Student: The target is an NYN domain-containing protein from Alphaproteobacteria, and the sequence shown may be only one of its domains.
Target sequence: MNNLSGQDQIFRQDERVMVFIDGSNLYAAIRSLGFDFDYKKLLRYFRSQANLIRAYYFTALGDDQEYSPIRPLVDWLAYNGYAVVTKPIKEYVDPVTGHKRTKGNMDIEIAVDMMKLAPYYDHAVLFSGDGDFRSVVEVAQGQGKVVTVVSSLMTQPPMIADELRRQADYFIELNRIKEHLQRDVPQGAPGSNP
Starting binder sequence, the first parent sequence: QSLIEELRRTIREFSPVSSEREKKIIELLEMFFQFLERNKSSGGGDSRQVRAFARLLIVLLKKFGGSHPKFFKEFIDVLKEIAKSQ

In silico complex, binder last:
Amino acid sequence: MNNLSGQDQIFRQDERVMVFIDGSNLYAAIRSLGFDFDYKKLLRYFRSQANLIRAYYFTALGDDQEYSPIRPLVDWLAYNGYAVVTKPIKEYVDPVTGHKRTKGNMDIEIAVDMMKLAPYYDHAVLFSGDGDFRSVVEVAQGQGKVVTVVSSLMTQPPMIADELRRQADYFIELNRIKEHLQRDVPQGAPGSNP
Amino acid sequence: QSLIEELRRTIREFSPVSSEREKKIIELLEMFFQFLERNKSSGGGDSRQVRAFARLLIVLLKKFGGSHPKFFKEFIDVLKEIAKSQ
């Protein structure tokens, strides 16, 4: 079996790892793959492979008075070992195109934290396929960091941008780690994420 | 360099009226200034890293340009010059 990378040595036991999760990107990817993702197993995996310093989950949230399907997960993550970074979703009119757009993208927040926290990690794990992160990866690498990108070529369309995959030191295909991160028990069981 | 001074001056003029999202962009620009000063202090040898950081800022500024498109256009033009420099 290929482990998460096809190589047994992605992570070293003593290296400091920080995980940065682009929440909406990952949520879309695992839904597309039919993946009943276990966020508790994710933490256990990284703790078993390296010195996991912190796992960050970045997402924008809708209005507090409106239902958001991601909010139960966000609440669970906050109580179960994740550092959750949120901001409100906002609508605006693009001054160039005139179309309504939302400001729910967390790229700046992720980029700022990856660069600000660089002194405290040796290896960043980025859960996103967005090509806009290629330059973030390149900057981190220039600071002497290893960067692993986790996304999927097996969604339709592929969620991983080619330039991001090529820039990363390692790429992990989500569909190939499904058996390791798939929920073992029925949804709603005690201690499981929503 | 005159490009660095222009960026610093523009950040000072922009900061008093910026939104929360634009404050995050300012933070990123401040980190870029610190990176430039450190790179110059260590002998100025790693122009690839300076160019990579400039490209990162261009991508993010275009994506989150907001209510001040003229202001961000000037920054993007300066960053493009930096990204092309040797």
Structures and binding effects alike come from computer modelling, not from measurement. Take a double mutant of the binder first: A to E at position 52 and F to L at position 53, neighbours on helix 3. Is binding lost with this pair?

Tutor: Yes, binding is predicted to decline, and by a large margin, so the parent sequence stays as it is. In the parent, the binder's A52 sits against the target's E138, and F53 rests on the target's V139. With both mutations, the model no longer settles on a trustworthy placement, so there are no new contacts to read. One likely factor is charge: E52 would put a second negative group beside E138. But F53 also loses its aromatic ring, and the pair can't tell us which change matters more.

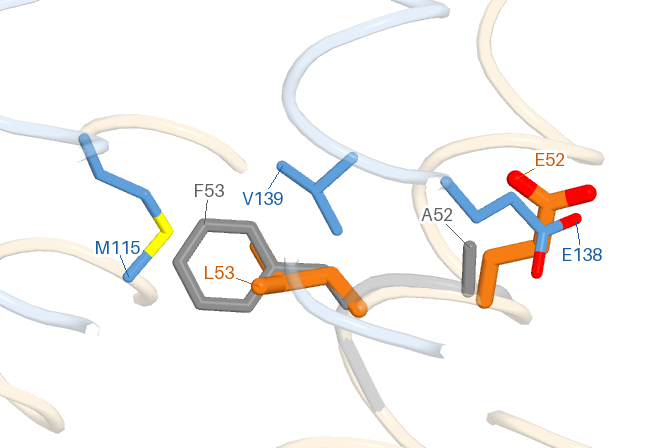
Close-up of A52E and F53L laid onto the earlier design's pose, with the old side chains gray, the new ones orange and the target's M115, E138 and V139 blue. Here and below, any dashes link polar atoms that lie close in one sampled model; the description keeps to bonds found in a majority of the models.

Student: Next, K to H at position 63, near the end of helix 3. In a hypothetical where the parent sequence acquires this mutation, which direction would binding move?

Tutor: Probably nowhere; the prediction stays flat, and K63 is kept. That is instructive, because K63 forms salt bridges with two target acids, D107 and D132, while H63 only grazes D132. Histidine is shorter and often uncharged, so the loss of the salt bridges makes sense. The level result suggests that they add little to predicted binding in this design.

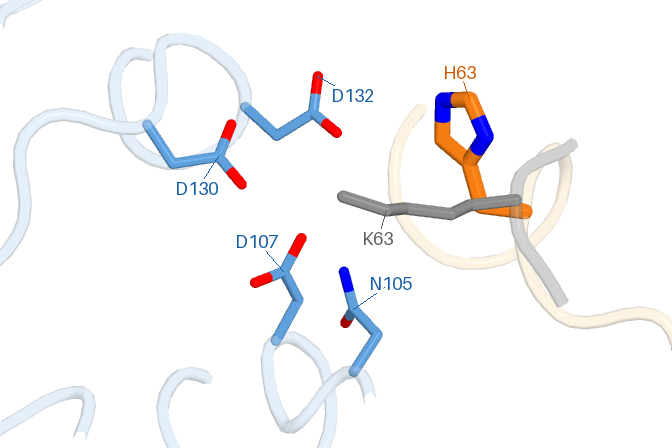
Close-up of K63H, with the target's N105, D107, D130 and D132.

Student: Back to position 52, now with A to G alone. Is it true that this mutation would leave binding to the target unaffected?

Tutor: Yes, essentially unaffected, according to the model, and A52 stays. A52 has only a small contact with the target's E138. G52, with no side chain to speak of, makes just faint contact with E138 and V139, while the binder's R21 picks up a contact with the target's I108. So little side chain is at stake here that removing it probably costs little.

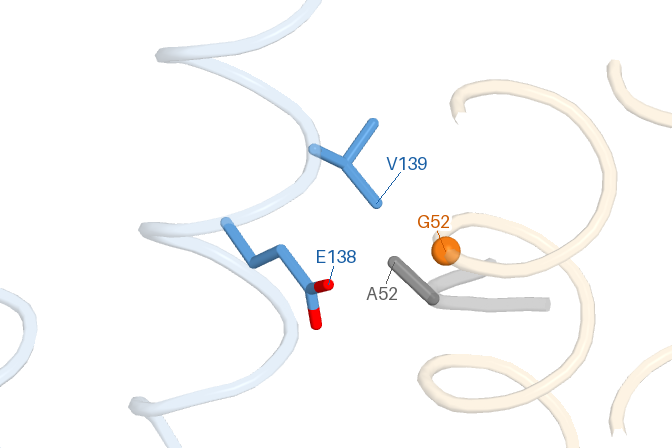
Close-up of A52G, with the target's E138 and V139.

Student: Now two mutations together: I to V at position 25 on helix 2, and Q to N at position 49 on helix 3. True or false: relative to the parent sequence, this double mutant would favor binding to the target.

Tutor: True, as a prediction: it ranks plainly better, and both mutations carry forward. The direct contacts hardly change, though. V25 still rests on the target's I108, as I25 did. N49 still touches the target's G142, and its side chain still hydrogen-bonds to that residue's backbone, as Q49's did. Elsewhere, the binder's R21 now reaches I108 and K24 reaches the target's E109. Those additions may help, but the contacts don't settle the matter, and neither mutation can claim the credit alone.

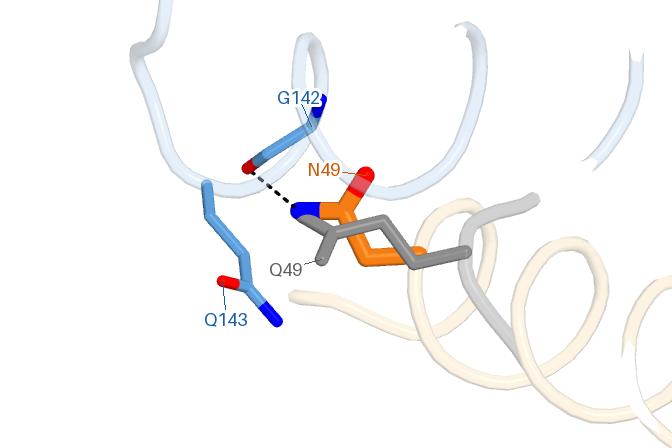
Close-up of Q49N, with the target's G142 and Q143.

Student: With V25 and N49 in the parent sequence, consider L to D at position 28, on helix 2. Would it leave the binder binding the target any differently from the parent sequence?

Tutor: Yes, much more weakly, the model predicts, so L28 stays. L28 lies against two nonpolar target residues, V112 and M115. D28 keeps only V112. The binder's F32 and F53 move onto M115, but R21 loses its contact with I108 and its salt bridge with E109, and K24 loses E109 too. The likely reason is that a charged, water-loving side chain is a poor match for a greasy surface.

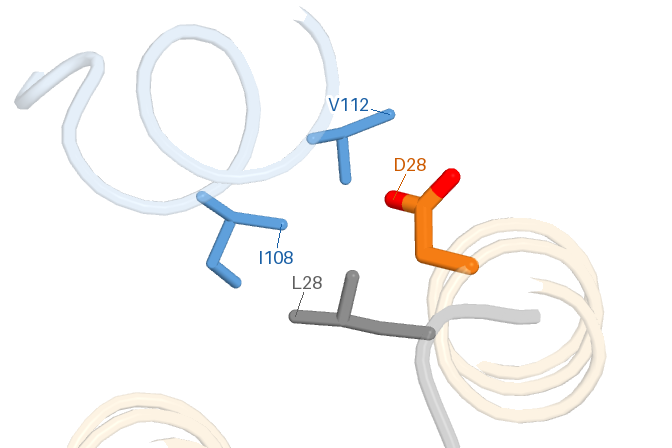
Close-up of L28D, with the old binder laid onto the new pose and the target's I108 and V112.

Student: Same position, different chemistry: L to M at position 28. State whether this mutation is favourable or unfavourable for binding.

Tutor: Neither; it looks neutral in the predictions, and L28 is retained. M28 touches the same two target residues, V112 and M115. Leucine and methionine are both nonpolar and similar in size, which probably explains why one can stand in for the other.

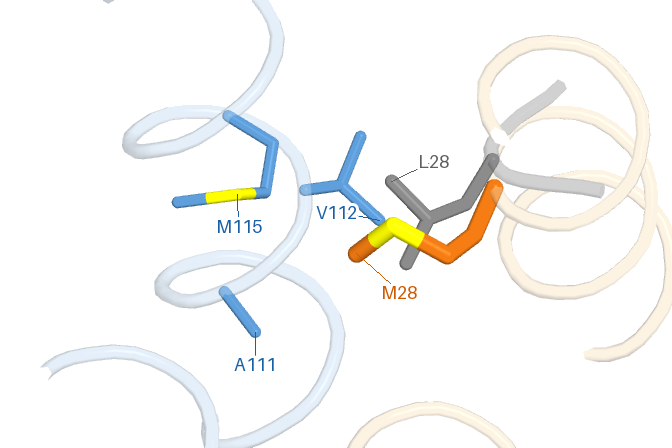
Close-up of L28M, with the target's A111, V112 and M115.

Student: Then L to F at position 60, on helix 3. Is binding lost with this mutation?

Tutor: No, it's gained: the model ranks this mutant plainly better, and F60 joins the parent sequence. L60 touches the target's I108 and A111. F60 keeps both and adds D107 and V136. Nearby, K24 and L28 of the binder now reach I108, and E27 reaches V112, while R21 gives up I108 and its salt bridge with E109. A reasonable inference is that the larger nonpolar side chain covers more of the target, though the shifts around it may contribute as well.

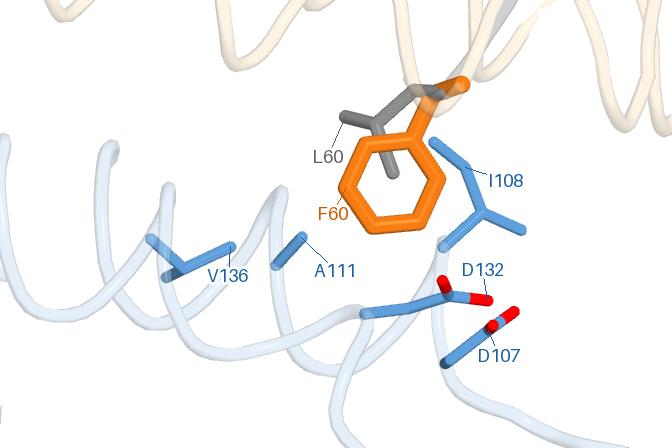
Close-up of L60F, with the target's D107, I108, A111, D132 and V136.

Student: On the same helix, F to W at position 53. In a hypothetical where the parent sequence acquires this mutation, which direction would binding move?

Tutor: Upward, most likely; the predicted gain is plain, and W53 is carried forward. F53 rests on the target's V139. W53 keeps that contact and adds M115. Tryptophan is also aromatic but larger, so the extra nonpolar contact probably accounts for at least part of the gain.

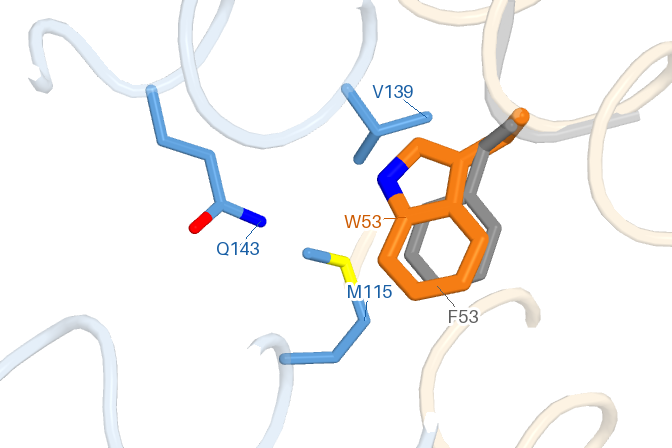
Close-up of F53W, with the target's M115, V139 and Q143.

Student: What about F to N at position 75, on helix 4? Is it true that this mutation would leave binding to the target unaffected?

Tutor: Yes, essentially unaffected, by the model's reckoning, and F75 remains. Neither F75 nor N75 has a lasting contact with the target. Swapping a greasy residue for a polar one here has no direct route to the interface, which fits the flat result. Whether it disturbs the binder's own fold is a separate question that these contacts don't answer.

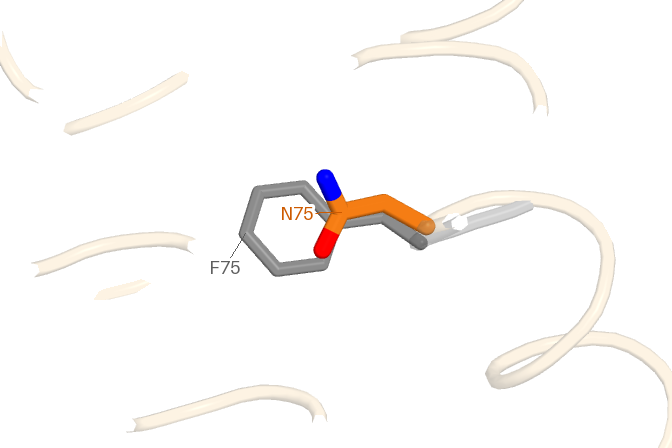
Close-up of F75N, where no target residue is close enough to be drawn.

Student: Another pair: L to F at position 28 and L to F at position 56, on helices 2 and 3. True or false: relative to the parent sequence, this double mutant would favor binding to the target.

Tutor: False; it is predicted to disfavor binding, and strongly, so both leucines stay. In the parent, L28 touches the target's I108, V112 and M115, while L56 touches M115, S135, V136 and V139. With both phenylalanines, the model finds no placement it can trust. Two bulky rings may be too much for a surface already filled by leucines, but no single mutant here separates F28 from F56.

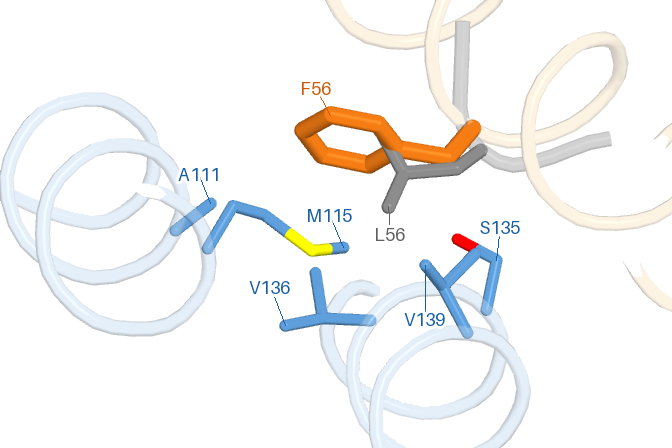
Close-up of L56F, with the target's A111, M115, S135, V136 and V139.

Student: Position 56 again, now L to R, combined with E to N at position 27 on helix 2. Would this pair leave the binder binding the target any differently from the parent sequence?

Tutor: Yes, far more weakly, on the model's prediction, and neither mutation is kept. E27 forms a salt bridge with the target's K116 and touches V112; N27 has no charge with which to keep that bridge. L56 sits among M115, S135, V136 and V139, a mostly nonpolar setting that suits arginine poorly. Either change could plausibly hurt, but they come together and the model offers no reliable pose, so the blame can't be divided.

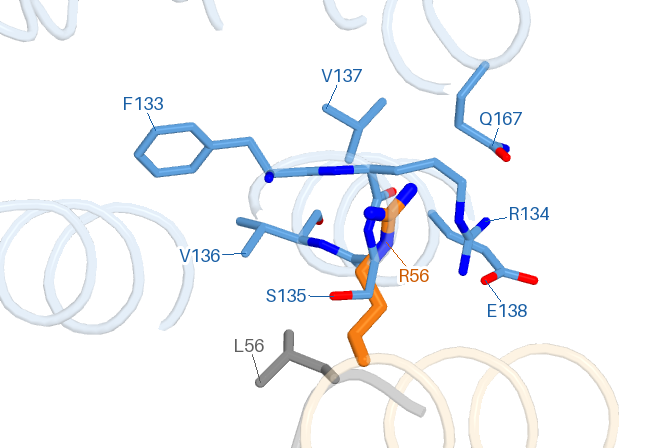
Close-up of L56R laid onto the earlier design's pose, with the target's F133, R134, S135, V136, V137, E138 and Q167.

Student: Now a loop residue: H to A at position 68. State whether this mutation is favourable or unfavourable for binding.

Tutor: Favourable, in the predictions, by a plain margin, and A68 enters the parent sequence. Yet neither H68 nor A68 has a steady contact with the target. Elsewhere in the binder, R21 gains a contact with I108 while F64 loses its own with that same residue. That looks like a trade, and the contacts don't explain the improvement.

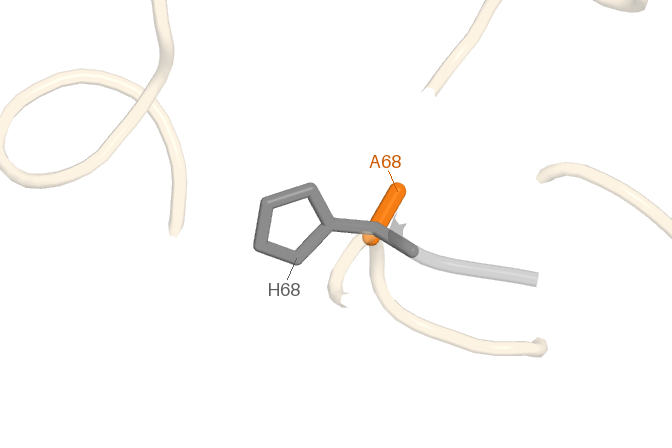
Close-up of H68A, where no target residue is close enough to be drawn.

Student: Position 56 once more, this time L to M by itself. Is binding lost with this mutation?

Tutor: No, it's preserved, as far as the model can tell, and L56 stays. M56 touches the same four target residues: M115, S135, V136 and V139. The binder's K63 gains D132 while A52 loses V139. As at position 28, exchanging one nonpolar side chain for another of similar size probably leaves the fit intact.

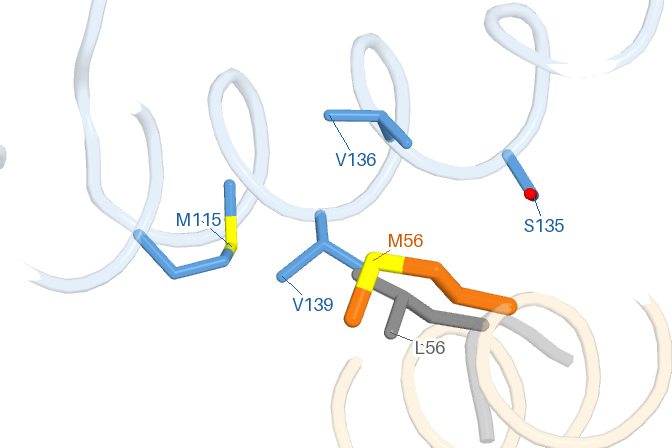
Close-up of L56M, with the target's M115, S135, V136 and V139.

Student: And N to K at position 39, at the far end of helix 2? In a hypothetical where the parent sequence acquires this mutation, which direction would binding move?

Tutor: Probably nowhere; the prediction is level, and N39 is kept. Neither N39 nor K39 steadily touches the target, so the added positive charge has no evident partner there. Some contacts shift elsewhere: K63 gains D132 and F64 gains I108, while R21 loses its hydrogen bond to the backbone of the target's N105, V25 loses I108 and A52 loses V139. The net effect is about even.

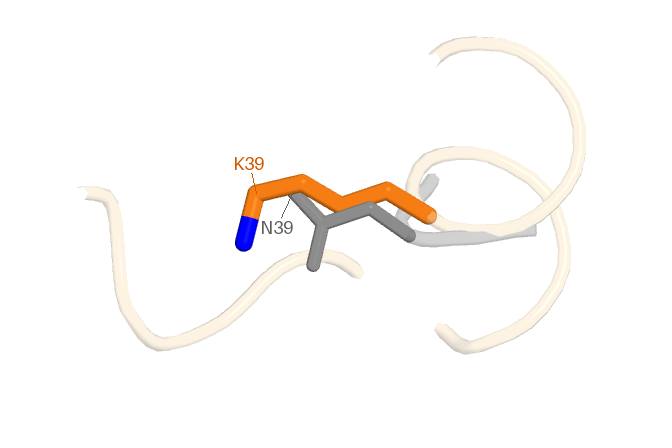
Close-up of N39K, where no target residue is close enough to be drawn.

Student: Also on helix 2, F to T at position 35. Is it true that this mutation would leave binding to the target unaffected?

Tutor: Yes, essentially unaffected, the model suggests, and F35 stays. Position 35 has no steady target contact with either residue. Again K63 gains D132 and F64 gains I108, while R21 loses its hydrogen bond to N105's backbone and its salt bridge with D107, and V25 loses I108. Being away from the interface probably explains why such a large change in side chain matters so little.

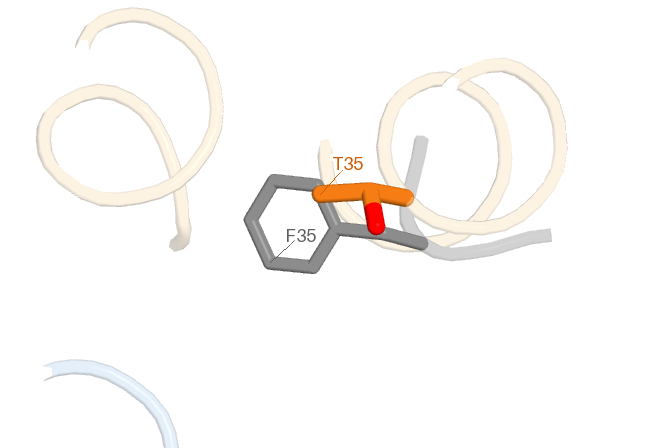
Close-up of F35T, where no target residue is close enough to be drawn.

Student: Last question on position 60: F to M. True or false: relative to the parent sequence, this mutation would favor binding to the target.

Tutor: False; binding is predicted to be about unchanged, and F60 is kept. M60 holds on to the target's I108 and A111 but gives up D107 and V136. R21 loses its links to N105 and D107, and K24 loses I108, while K63 gains D132 and F64 gains I108. Perhaps those gains offset the losses. Either way, an aromatic ring doesn't seem essential here, provided the side chain is large and nonpolar.

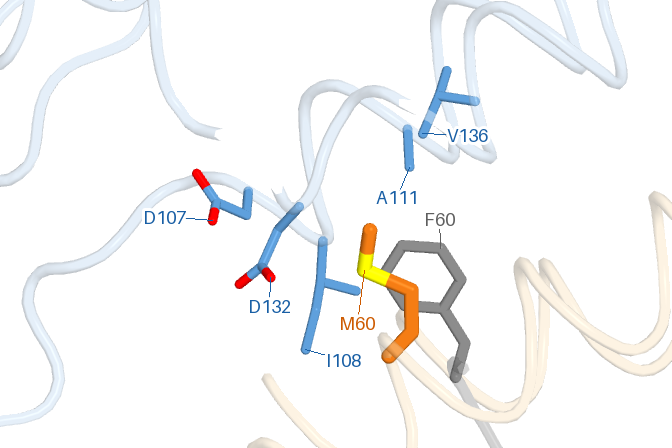
Close-up of F60M, with the target's D107, I108, A111, D132 and V136.

Student: So which sequence comes out on top?

Tutor: The parent sequence as it now stands, with V25, N49, W53, F60 and A68. Its predicted binding is far better than the starting design's.
Final binder sequence: QSLIEELRRTIREFSPVSSEREKKVIELLEMFFQFLERNKSSGGGDSRNVRAWARLLIVFLKKFGGSAPKFFKEFIDVLKEIAKSQ

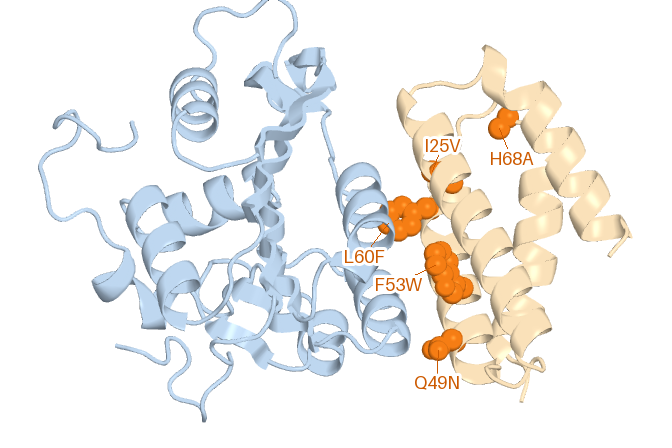
The whole final complex, with the target pale blue, the binder pale orange and the side chains that differ from the start shown as orange spheres.

Student: What does this target want from a binder?

Tutor: The predictions favor a nonpolar core with charged and polar contacts around it. On the binder, L28, W53, L56 and F60 cover the target's I108, A111, V112, M115, V136 and V139. Positions 28 and 56 accept leucine or methionine equally well. Aspartate at 28 is strongly disfavored; arginine at 56, and phenylalanine at 28 and 56 together, appear only in failing pairs, so suspicion is fair but proof is missing. Position 53 favors a large aromatic, with tryptophan ahead of phenylalanine. Position 60 favors phenylalanine over leucine, with methionine about level with phenylalanine.

Around that core, E27 pairs with the target's K116, R55 with E138, and R21 and K63 with D107. Matching opposite charges is sensible, but K63H warns that a visible salt bridge may add little. N49 suits G142's backbone, though its benefit can't be separated from V25's. Position 52 does well with something small; glutamate facing E138 is a doubtful choice, tested only alongside F53L. Finally, positions 35, 39 and 75 tolerate change without a predicted gain, while H68A shows that a residue away from the interface can still matter for reasons the contacts don't reveal.